# Shaping an antibody Fv against a bacterial isochorismatase

A lysine on a helix of the target, a bacterial isochorismatase, offers a positive charge at a site rich in glutamate and aspartate. The starting antibody Fv meets it with the light chain, while the heavy chain rests against nearby helices. All complexes described here are computer models, and the binding outcomes are predictions drawn from them, not measurements.

Target sequence: MLRRDDAALVVVDVQEAFRKVIPDFDEIAAKTATLVEGARILGVPTIVTEQYPKGLGTTVSEAGIDGHPVLEKTVFAASQADGFDLQGRTQVMVCGIEAHVCVHQTVEDLSSKGVEVHLLTDAVSSRDPHNKQIAIERAKQAGAIPTTTEMALLELCQRAGTPEFKEVQRLIK

Starting Fv: VH: QVQLQESGPGLVKPSETLSLTCTVSGFSIRGSILHWVRQAPGKGLEWLGVIYLFGRTTYNTPFTSRLTISVDTSKNQFSLKLSSVTAADTAVYYCARFKSGALDHWGQGTLVTVSS VL: EIVLTQSPDFQSVTPKEKVTITCRASQSLFEYVHWYQQKPDQSPKLLIKHSDELESGIPSRFSGSGSGTDFTLTINSLEAEDAATYYCQQNIRSKATFGQGTKLEIK

Structure prediction before any mutation:
């Protein structure tokens, strides 16, 4: 079960160059924005990575990542980017692009290090949907927990009727 | 068909607050991203700010203390308020929809004159 | 702040000419520059997004190119209706800027 004091959000490579090639890019960007805003409300830190931004552009503005650390990388695993630091957090929510490349290698790396990985299956994507399907299966085999944007945010809330639940509910309705 | 229409008073006195609305149709206002841009007579386009999903805003630096952009989904409207106006704020004000990286639809604009 | 500098500010042009307008950025924008046309007394209209993607309904005589810091808008065979002011624009990292504009007039 995700816990506010134990969790971090990792947003992997939601960059301008992917707009043209990811069929559901607008949905992934919107889910990312929901996750980032929900994490902000709940006090969960967010780490953002960008793959070779000189060639792929920067994180799209609609993802709402302003004010969060952004790590540039050329390695595929976001967790191996220079400056990647979970600050003692033991649970990681992973979203982004591509599900079978940078996301996949991030999940494998974190899982091999004993991190409890929650994969946001509604907030990851690939150019070819079949690659996304296989990436999700590989993540489960590595011990990652498949989840969705709404499931993850509500686990972090734990109960209804709180001020933070009402704010989160507004995001997911 | 996507439509945006700016409305508000055409004349505002100095030191008062300029208040405009952008009424939208042909797309869902909920989850939409909208920019405000203005153009002083005979001058170029000047970006004012953006409202993102869930009401987060970013403003152009000179306007951060005077500008408020908001949304009212029940009225299908975005709003702009610019406080403490001077003659330098006389301009045509545009709202524009952000989609897939660009401003793909613009309102027709509304002229606001700041004069005594 | 990212500054976009267009060249020229103004150009008198003859129908059927090839016209080139440039936009130079103060830092790399990759391919993420957009071009707008504003005819007299009208709202701006999106022509080209992401440096070279022609917007639906825009005549094929318009094209764009460039990456990094240098971008161009080309009108391959100018028509009288293309007399307008043209703006480049970027919105990387949540803060948008426009170029100062390039006004084309028919000779």
């Amino acid at each position: 079960m995700l816990r506010r004091d134990d969790a971090a959000l990792v947003v992997v490579d939601v960059q301008e160059a992917f707009r043209k090639v990811i069929p559901d890019f607008d949905e992934i960007a919107a889910k990312t924005a929901t996750l980032v805003e929900g994490a902000r409300i709940l006090g969960v830190p967010t780490i953002v990575t960008e793959q070779y931004p000189k060639g792929l552009g920067t994180t799209v503005s609609e993802a709402g990542i302003d004010g969060h650390p952004v790590l540039e990388k050329t390695v595929f695993a976001a967790s191996q980017a220079d400056g990647f630091d979970l600050q003692g957090r033991t649970q990681v929510m992973v979203c982004g692009i591509e599900a079978h490349v940078c996301v996949h290698q991030t999940v494998e790396d974190l899982s091999s290090k004993g991190v409890e990985v929650h994969l946001l299956t509604d907030a990851v994507s690939s150019r070819d949907p079949h690659n996304k399907q296989i990436a999700i299966e590989r993540a489960k085999q590595a011990g990652a927990i498949p989840t969705t944007t709404e499931m993850a945010l509500l686990e972090l809330c734990q109960r209804a009727g709180t001020p933070e639940f009402k704010e989160v509910q507004r995001l997911i309705k | 068909q996507v439509q945006l229409q700016e409305s508000g008073p055409g004349l505002v006195k100095p030191s008062e607050t300029l208040s405009l609305t952008c009424t939208v149709s042909g797309f869902s206002i909920r989850g939409s991203i909208l920019h405000w841009v203005r153009q002083a007579p005979g001058k170029g386009l000047e970006w004012l700010g953006v409202i993102y999903l869930f009401g987060r805003t970013t403003y152009n630096t000179p306007f951060t203390s005077r500008l408020t952009i908001s949304v009212d989904t029940s009225k299908n409207q975005f709003s702009l308020k610019l406080s403490s106006v001077t003659a330098a704020d006389t301009a045509v004000y545009y709202c524009a929809r952000f989609k897939s990286g660009a401003l793909d639809h613009w309102g027709q604009g509304t002229l606001v004159t700041v004069s005594s | 702040e990212i500054v976009l500098t267009q060249s020229p500010d103004f150009q008198s042009v003859t129908p059927k000419e090839k016209v080139t307008i440039t936009c130079r950025a103060s830092q790399s924008l990759f391919e993420y520059v957009h071009w707008y046309q504003q005819k007299p007394d009208q709202s701006p209209k999106l022509l080209i997004k992401h440096s070279d993607e022609l917007e639906s309904g825009i005549p094929s005589r318009f094209s764009g190119s460039g990456s990094g810091t240098d971008f161009t808008l080309t009108i391959n065979s100018l028509e009288a209706e293309d007399a307008a002011t043209y703006y480049c624009q970027q919105n990387i990292r949540s803060k948008a800027t426009f170029g100062q504009g390039t006004k084309l007039e028919i000779k």

The prefixes H: and L: mark the binder's heavy and light chains, and target residues have no prefix. Numbering is sequential along each chain. Each mutant is compared with the parent sequence, the best design up to that point.

## 1. What does H:Ile33Lys do?

The mutant is predicted to bind far more weakly and is set aside. In the parent sequence, H:Ile33 of CDR-H1 lies against Glu62. Lysine might seem a natural partner for that glutamate, but the mutant has no reliable modelled placement. The spot may suit a compact nonpolar side chain better than a long, charged one.

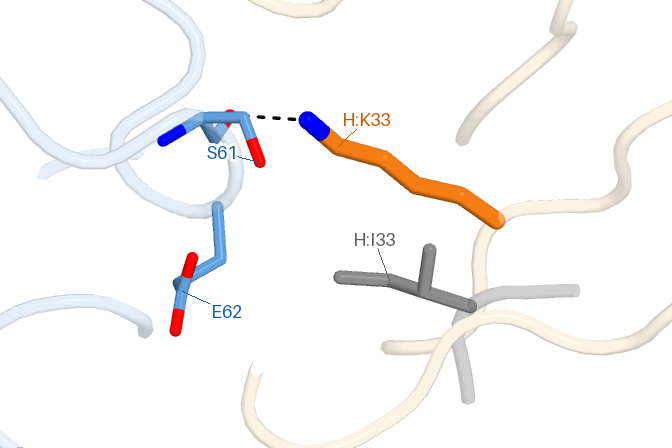
H:Ile33Lys near Ser61 and Glu62, with the old side chain in gray, the new one in orange and target residues in blue. Each close-up shows one of several predicted models, with close polar atoms joined by dashes; the description keeps to bonds found in a majority of the models.

## 2. How does H:Tyr52Asn + H:Phe54Met + L:Arg93Tyr fare?

Predicted affinity decreases sharply, so the parent sequence stays. In its CDR-H2, H:Tyr52 hydrogen-bonds to Ser61 and touches Glu62, while H:Phe54 covers Ala33, Thr34, Glu37 and Leu171. L:Arg93 of CDR-L3 forms a salt bridge with Glu50. Removing both rings and a charge may cost too much, but the mutant's own contacts are uncertain.

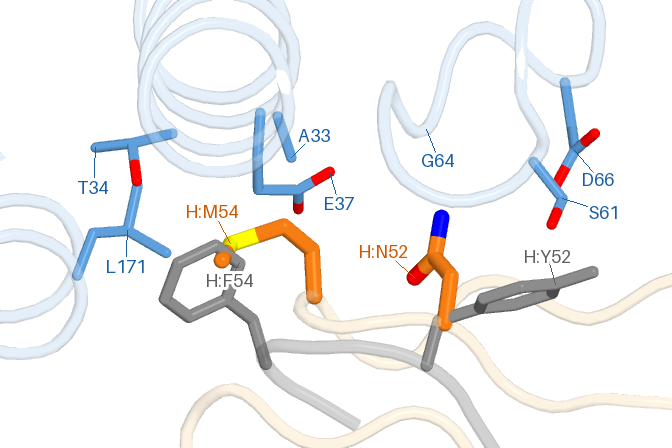
H:Phe54Met and H:Tyr52Asn with target residues including Thr34, Glu37, Ser61 and Leu171.

## 3. What comes of H:Phe54Val + H:Phe98Leu + H:Ser100His + L:Ser94Asn?

The calculation strongly disfavors this set, and it is dropped. It removes the H:Phe54 ring and the CDR-H3 ring that rests on Glu62. It also enlarges H:Ser100, which grazes Arg19 and Asp26, and L:Ser94, which hydrogen-bonds to Asp66. No dependable complex emerges, and no single mutation can be blamed.

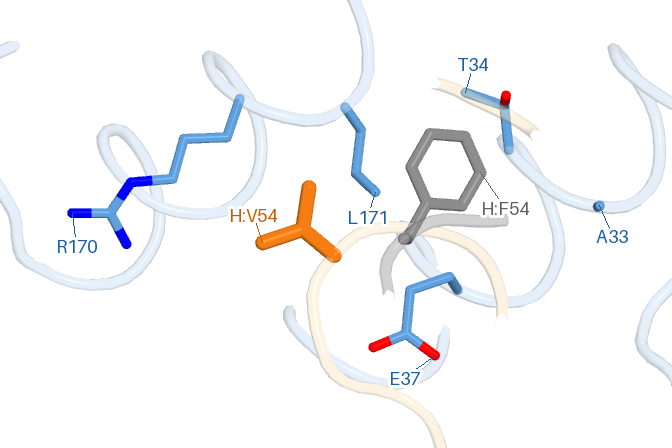
H:Phe54Val beside Ala33, Thr34, Glu37, Arg170 and Leu171.

## 4. What is the effect of L:Tyr32Leu?

This mutant is predicted to bind far more tightly and becomes the parent sequence. The CDR-L1 tyrosine touches Glu16 and hydrogen-bonds to the Ala17 backbone. Leucine gives up that bond but contacts both Glu16 and Arg19, charged residues whose carbon stems can support a nonpolar neighbour.

Elsewhere, L:Phe30 now reaches Leu56, L:Glu31 meets Lys20, and L:Ser94 gains a backbone hydrogen bond with Ser61. The smaller side chain probably lets the light chain settle into a better fit.

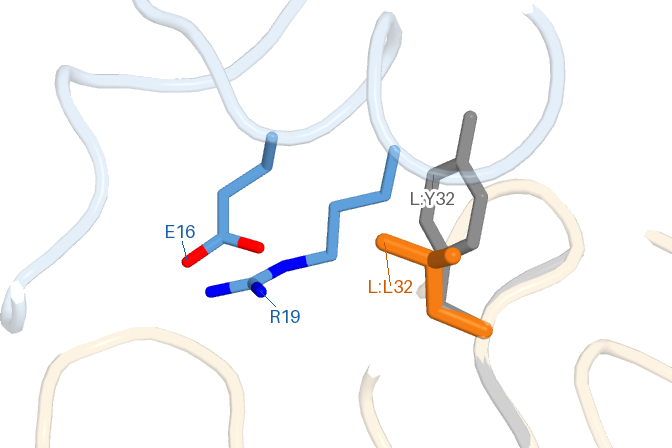
L:Tyr32Leu beside Glu16 and Arg19, with the old binder laid onto the new pose.

## 5. What happens with H:Leu53Met + H:Phe98Asp + L:Phe30Gln?

The combination is predicted to destabilize the complex greatly and is not kept. In the parent sequence, H:Leu53 touches Ala30, H:Phe98 touches Glu62, and L:Phe30 lies along Gly55, Leu56 and Gly57. The mutant cannot be placed with confidence. Aspartate may repel Glu62, and glutamine offers less nonpolar surface than the ring it replaces.

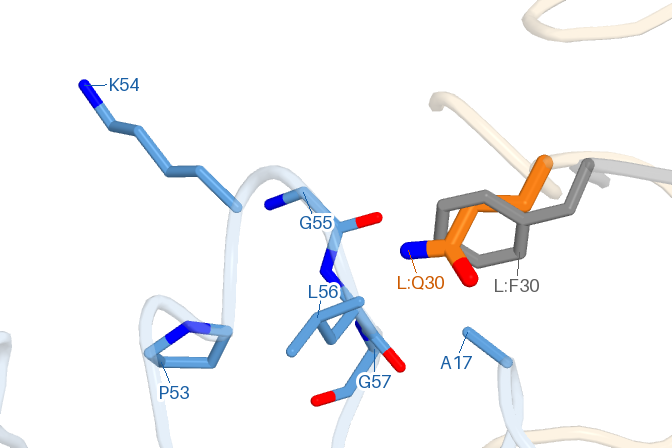
L:Phe30Gln near Ala17 and the target stretch from Pro53 to Gly57.

## 6. Where does H:Arg56Tyr + L:Phe30Leu + L:His50Asp + L:Arg93Gln lead?

Predicted affinity decreases steeply, and the parent sequence stands. H:Arg56 normally pairs with Asp66 and hydrogen-bonds to the Ser61 backbone, while L:His50 of CDR-L2 holds Lys20 through packing and a backbone hydrogen bond. L:Phe30 covers Gly55 to Gly57, and L:Arg93 by now only skims the target. Losing the Asp66 salt bridge could matter, but without a trustworthy model the cause stays open.

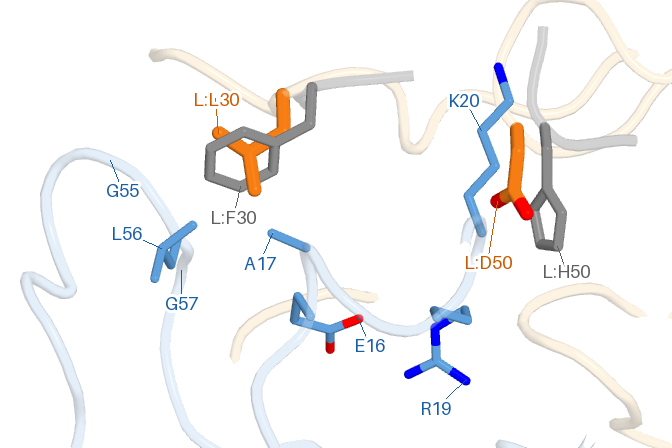
L:Phe30Leu and L:His50Asp with target residues including Glu16, Arg19, Lys20 and Leu56.

## 7. How does H:Phe54His + H:Thr58Lys + H:Phe98Ser compare?

It is favored by the calculation, and all three mutations are carried forward. H:His54 keeps a ring against Ala33, Glu37 and Leu171 and adds a hydrogen bond to Thr34. H:Lys58 forms a salt bridge with Asp66, where the shorter threonine has no lasting contact. H:Ser98 lets go of Glu62. The new polar interactions plausibly outweigh that loss, though their separate shares are unknown.

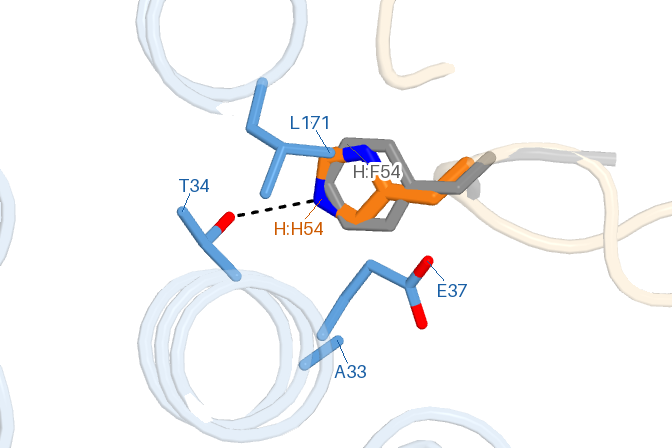
H:Phe54His among Ala33, Thr34, Glu37 and Leu171.

## 8. What does H:Tyr52Phe + H:Lys99Arg + L:Phe30Leu do?

Predicted affinity is about unchanged, so the parent sequence is retained. H:Phe52 sits on Ser61 and Glu62 as tyrosine does, and H:Arg99, like lysine, only brushes Asp26. L:Leu30 leaves Gly55 to Gly57, keeps Ala17 and picks up Glu16.

H:Arg30 gains contact with Lys173 and L:His50 with Arg19. H:Lys58 trades its Asp66 salt bridge for a hydrogen bond to Ser61, while L:Ser94 loses its bond to that serine. Gains and losses seem to cancel.

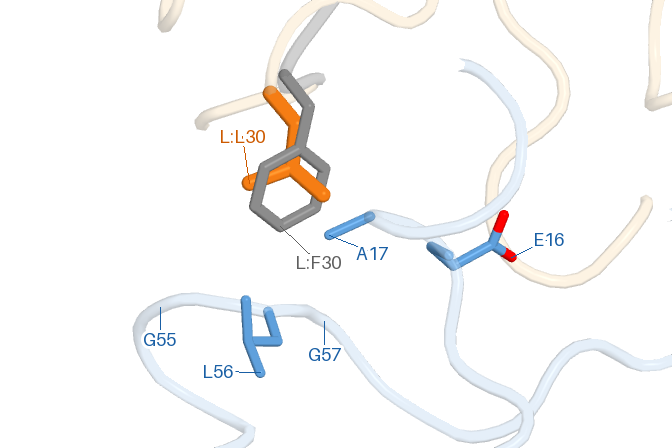
L:Phe30Leu with Glu16, Ala17, Gly55, Leu56 and Gly57.

## 9. What about H:Lys99Arg + L:Phe30Leu + L:Lys95Pro?

Predicted affinity increases, making this the parent sequence. L:Leu30 again lies on Glu16 and Ala17, H:Arg99 stays marginal, L:His50 gains Arg19, and L:Ser94 loses its bond to Ser61. This time H:Lys58 bonds to Ser61 without giving up Asp66, and L:Glu53 goes from touching Lys20 to forming a salt bridge with it.

L:Pro95 makes no steady contact, though it might stiffen CDR-L3. Because this mutant also differs from the previous one in keeping H:Tyr52, proline cannot take sole credit.

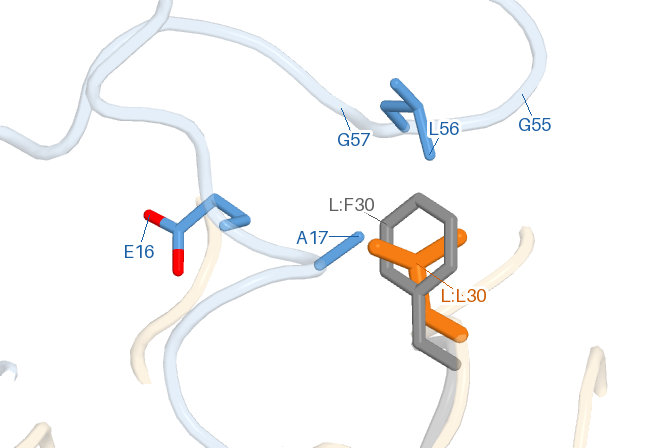
L:Phe30Leu near Glu16, Ala17 and the target stretch from Gly55 to Gly57.

## 10. What follows from H:Arg30Ser + H:Tyr52Phe + H:Gly55Asp + L:Val33Ala?

The set is predicted to stabilize the complex and is adopted. H:Ser30 loses the arginine's contact with Lys173, H:Phe52 stays on Ser61 and Glu62, and the other two positions have no persistent contact before or after. H:Arg56 gains a hydrogen bond to the Glu62 backbone, perhaps through a small adjustment of CDR-H2. Otherwise the contacts explain little.

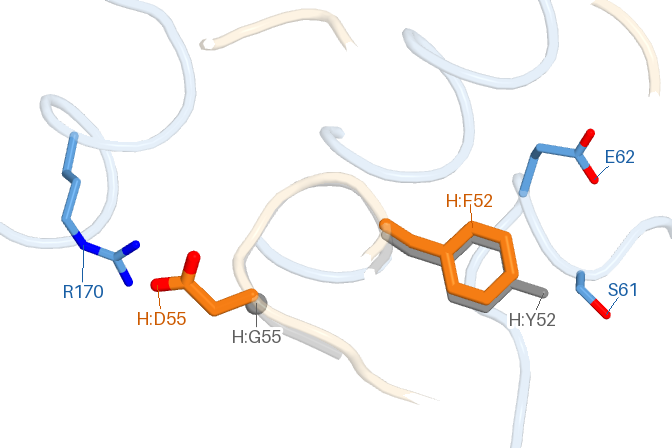
H:Tyr52Phe and H:Gly55Asp with Ser61, Glu62 and Arg170.

## 11. How does H:Gly101Tyr fare?

The mutant is predicted to bind more weakly, so glycine stays. This CDR-H3 glycine scarcely reaches Arg19 and Glu62. Tyrosine presses against both, but the salt bridge from L:Glu53 to Lys20 disappears. The added bulk may shift the binder, or the loop may need glycine's flexibility.

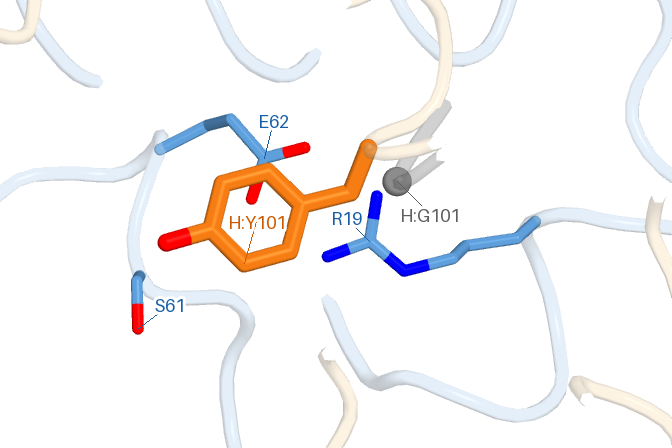
H:Gly101Tyr near Arg19, Ser61 and Glu62.

## 12. What is the effect of L:Glu53Ala?

Predicted binding is essentially the same, and the mutation is not taken up. Alanine removes this CDR-L2 residue's salt bridge with Lys20. The pairing appears dispensable, possibly because L:Asp52 also engages the lysine. Its loss alone is therefore unlikely to explain the previous mutant.

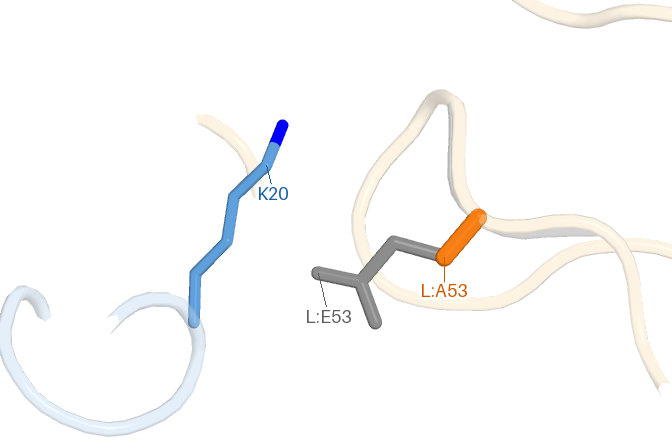
L:Glu53Ala beside Lys20.

## 13. What happens with H:His54Val + H:Arg99Tyr + L:His50Phe?

This mutant is heavily disfavored by the calculation and is discarded. H:Val54 loses the histidine's contacts with Ala33, Thr34, Glu37 and Leu171. Nearby, H:Leu53 slides from Ala30 to Ala33, and H:Arg56 leaves the backbone of Ser61 and Glu62 to pair with Glu37.

H:Tyr99 gains packing against Asp26, and L:Phe50 preserves the contacts with Arg19 and Lys20. The short valine is thus the likeliest cause, although it is not tested alone.

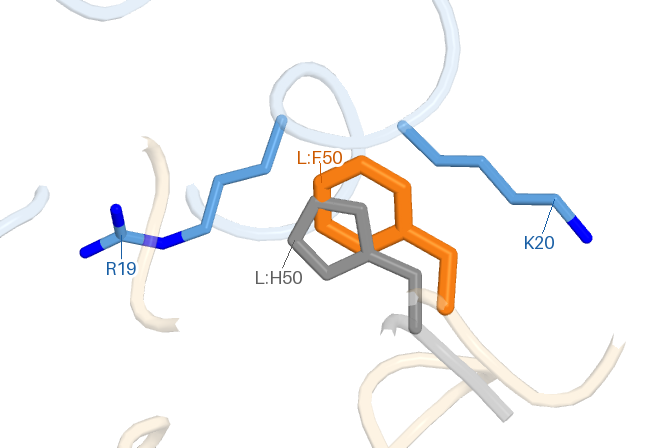
L:His50Phe next to Arg19 and Lys20.

## 14. What comes of H:Leu53Tyr + L:Leu30Trp + L:Ile92Tyr?

The mutant is predicted to bind much more weakly, leaving the parent sequence in place. H:Tyr53 extends from Ala30 to Ala33 and Glu62, and L:Tyr92 keeps the isoleucine's contact with Glu16. L:Trp30 leaves Glu16 and Ala17 for Lys54, Gly55 and Gly57, while L:His50 loses Arg19. Together, the larger rings may disturb how the light chain sits.

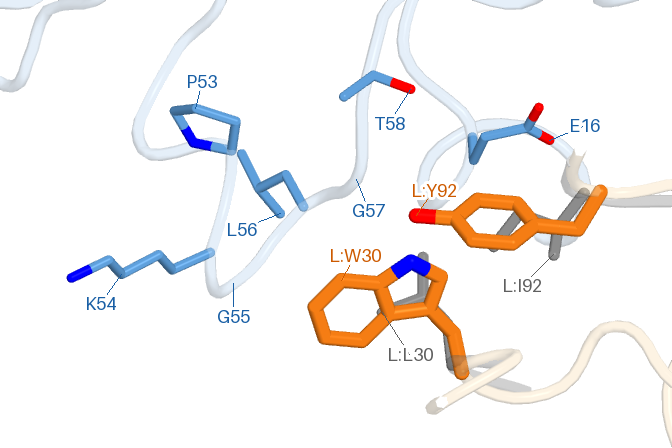
L:Leu30Trp and L:Ile92Tyr with Glu16 and the target stretch from Pro53 to Thr58.

## 15. What does H:Leu53Phe do?

The calculation has no clear preference, so leucine remains. Phenylalanine keeps Ala30 and adds Ala33 and Glu62, showing that extra contact need not raise predicted affinity. Since a ring is tolerated here, the previous result more likely stems from the light-chain mutations or the hydroxyl of H:Tyr53.

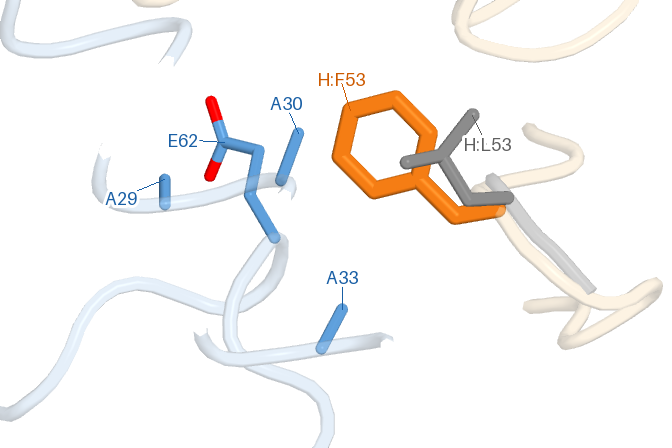
H:Leu53Phe with Ala29, Ala30, Ala33 and Glu62.

## 16. How does H:His54Tyr + H:Lys58Gln + L:Leu30Gly compare?

It is predicted to destabilize the complex and is not carried forward. H:Tyr54 retains the histidine's contacts and adds a hydrogen bond to the Leu171 backbone. However, neutral H:Gln58 keeps the Ser61 bond without the Asp66 salt bridge, and L:Gly30 has no side chain to lay on Glu16 and Ala17. Those losses probably outweigh anything tyrosine adds.

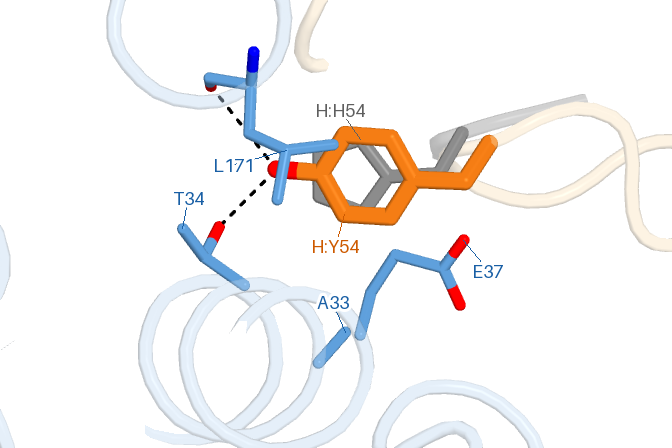
H:His54Tyr among Ala33, Thr34, Glu37 and Leu171.

## 17. Where does H:Ile29Val + H:Phe52Tyr + L:Arg93Lys lead?

Predicted affinity holds roughly level, and the parent sequence is kept. Positions H:29 and L:93 have no steady target contact in either version. Both rings at H:52 rest on Ser61 and Glu62, which suggests that the hydroxyl matters little.

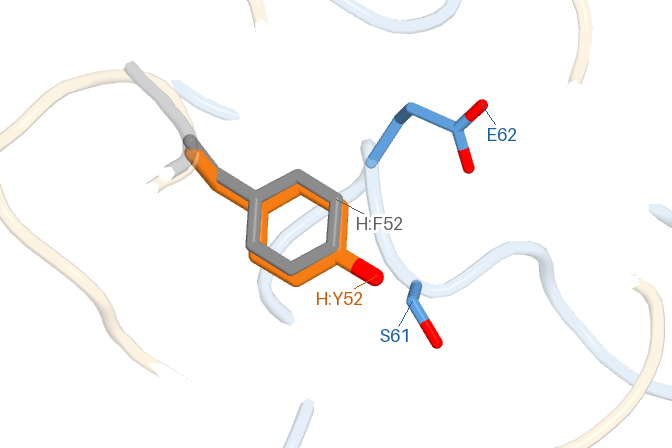
H:Phe52Tyr beside Ser61 and Glu62.

## Which design comes out best?

Mutant 10 is the best overall. It is predicted to bind far more tightly than the starting Fv, and its interface is modelled with confidence. It carries H:Arg30Ser + H:Tyr52Phe + H:Phe54His + H:Gly55Asp + H:Thr58Lys + H:Phe98Ser + H:Lys99Arg + L:Phe30Leu + L:Tyr32Leu + L:Val33Ala + L:Lys95Pro.

Final Fv: VH: QVQLQESGPGLVKPSETLSLTCTVSGFSISGSILHWVRQAPGKGLEWLGVIFLHDRTKYNTPFTSRLTISVDTSKNQFSLKLSSVTAADTAVYYCARSRSGALDHWGQGTLVTVSS VL: EIVLTQSPDFQSVTPKEKVTITCRASQSLLELAHWYQQKPDQSPKLLIKHSDELESGIPSRFSGSGSGTDFTLTINSLEAEDAATYYCQQNIRSPATFGQGTKLEIK

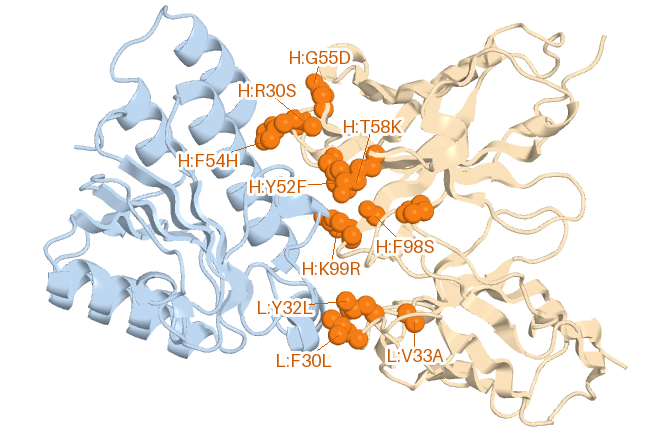
The whole final complex, with the target in pale blue, the binder in pale orange and side chains that differ from the start as orange spheres.

## What does this target want from a binder?

On the light chain, the predictions favor medium-sized nonpolar side chains against Glu16, Ala17 and Arg19. The clearest case is L:Leu32, the only gain traced to a single mutation, with L:Leu30 and L:Ile92 alongside it. L:Glu31, L:His50 and L:Asp52 surround Lys20, and the further salt bridge from L:Glu53 appears optional.

On the heavy chain, they favor a ring at H:54 that covers Ala33, Glu37 and Leu171, with histidine also bonding to Thr34. Ser61 and Glu62 accept phenylalanine or tyrosine at H:52, next to the compact H:Ile33, and Ala30 accepts leucine or phenylalanine at H:53. Long basic side chains complete the interface, with H:Arg56 bonding to the target backbone and H:Lys58 pairing with Asp66.

The predictions disfavor lysine at H:33 and tyrosine at H:101. On the less certain evidence of combined mutations, they also argue against valine at H:54, glycine or tryptophan at L:30, and removing the charge at H:58.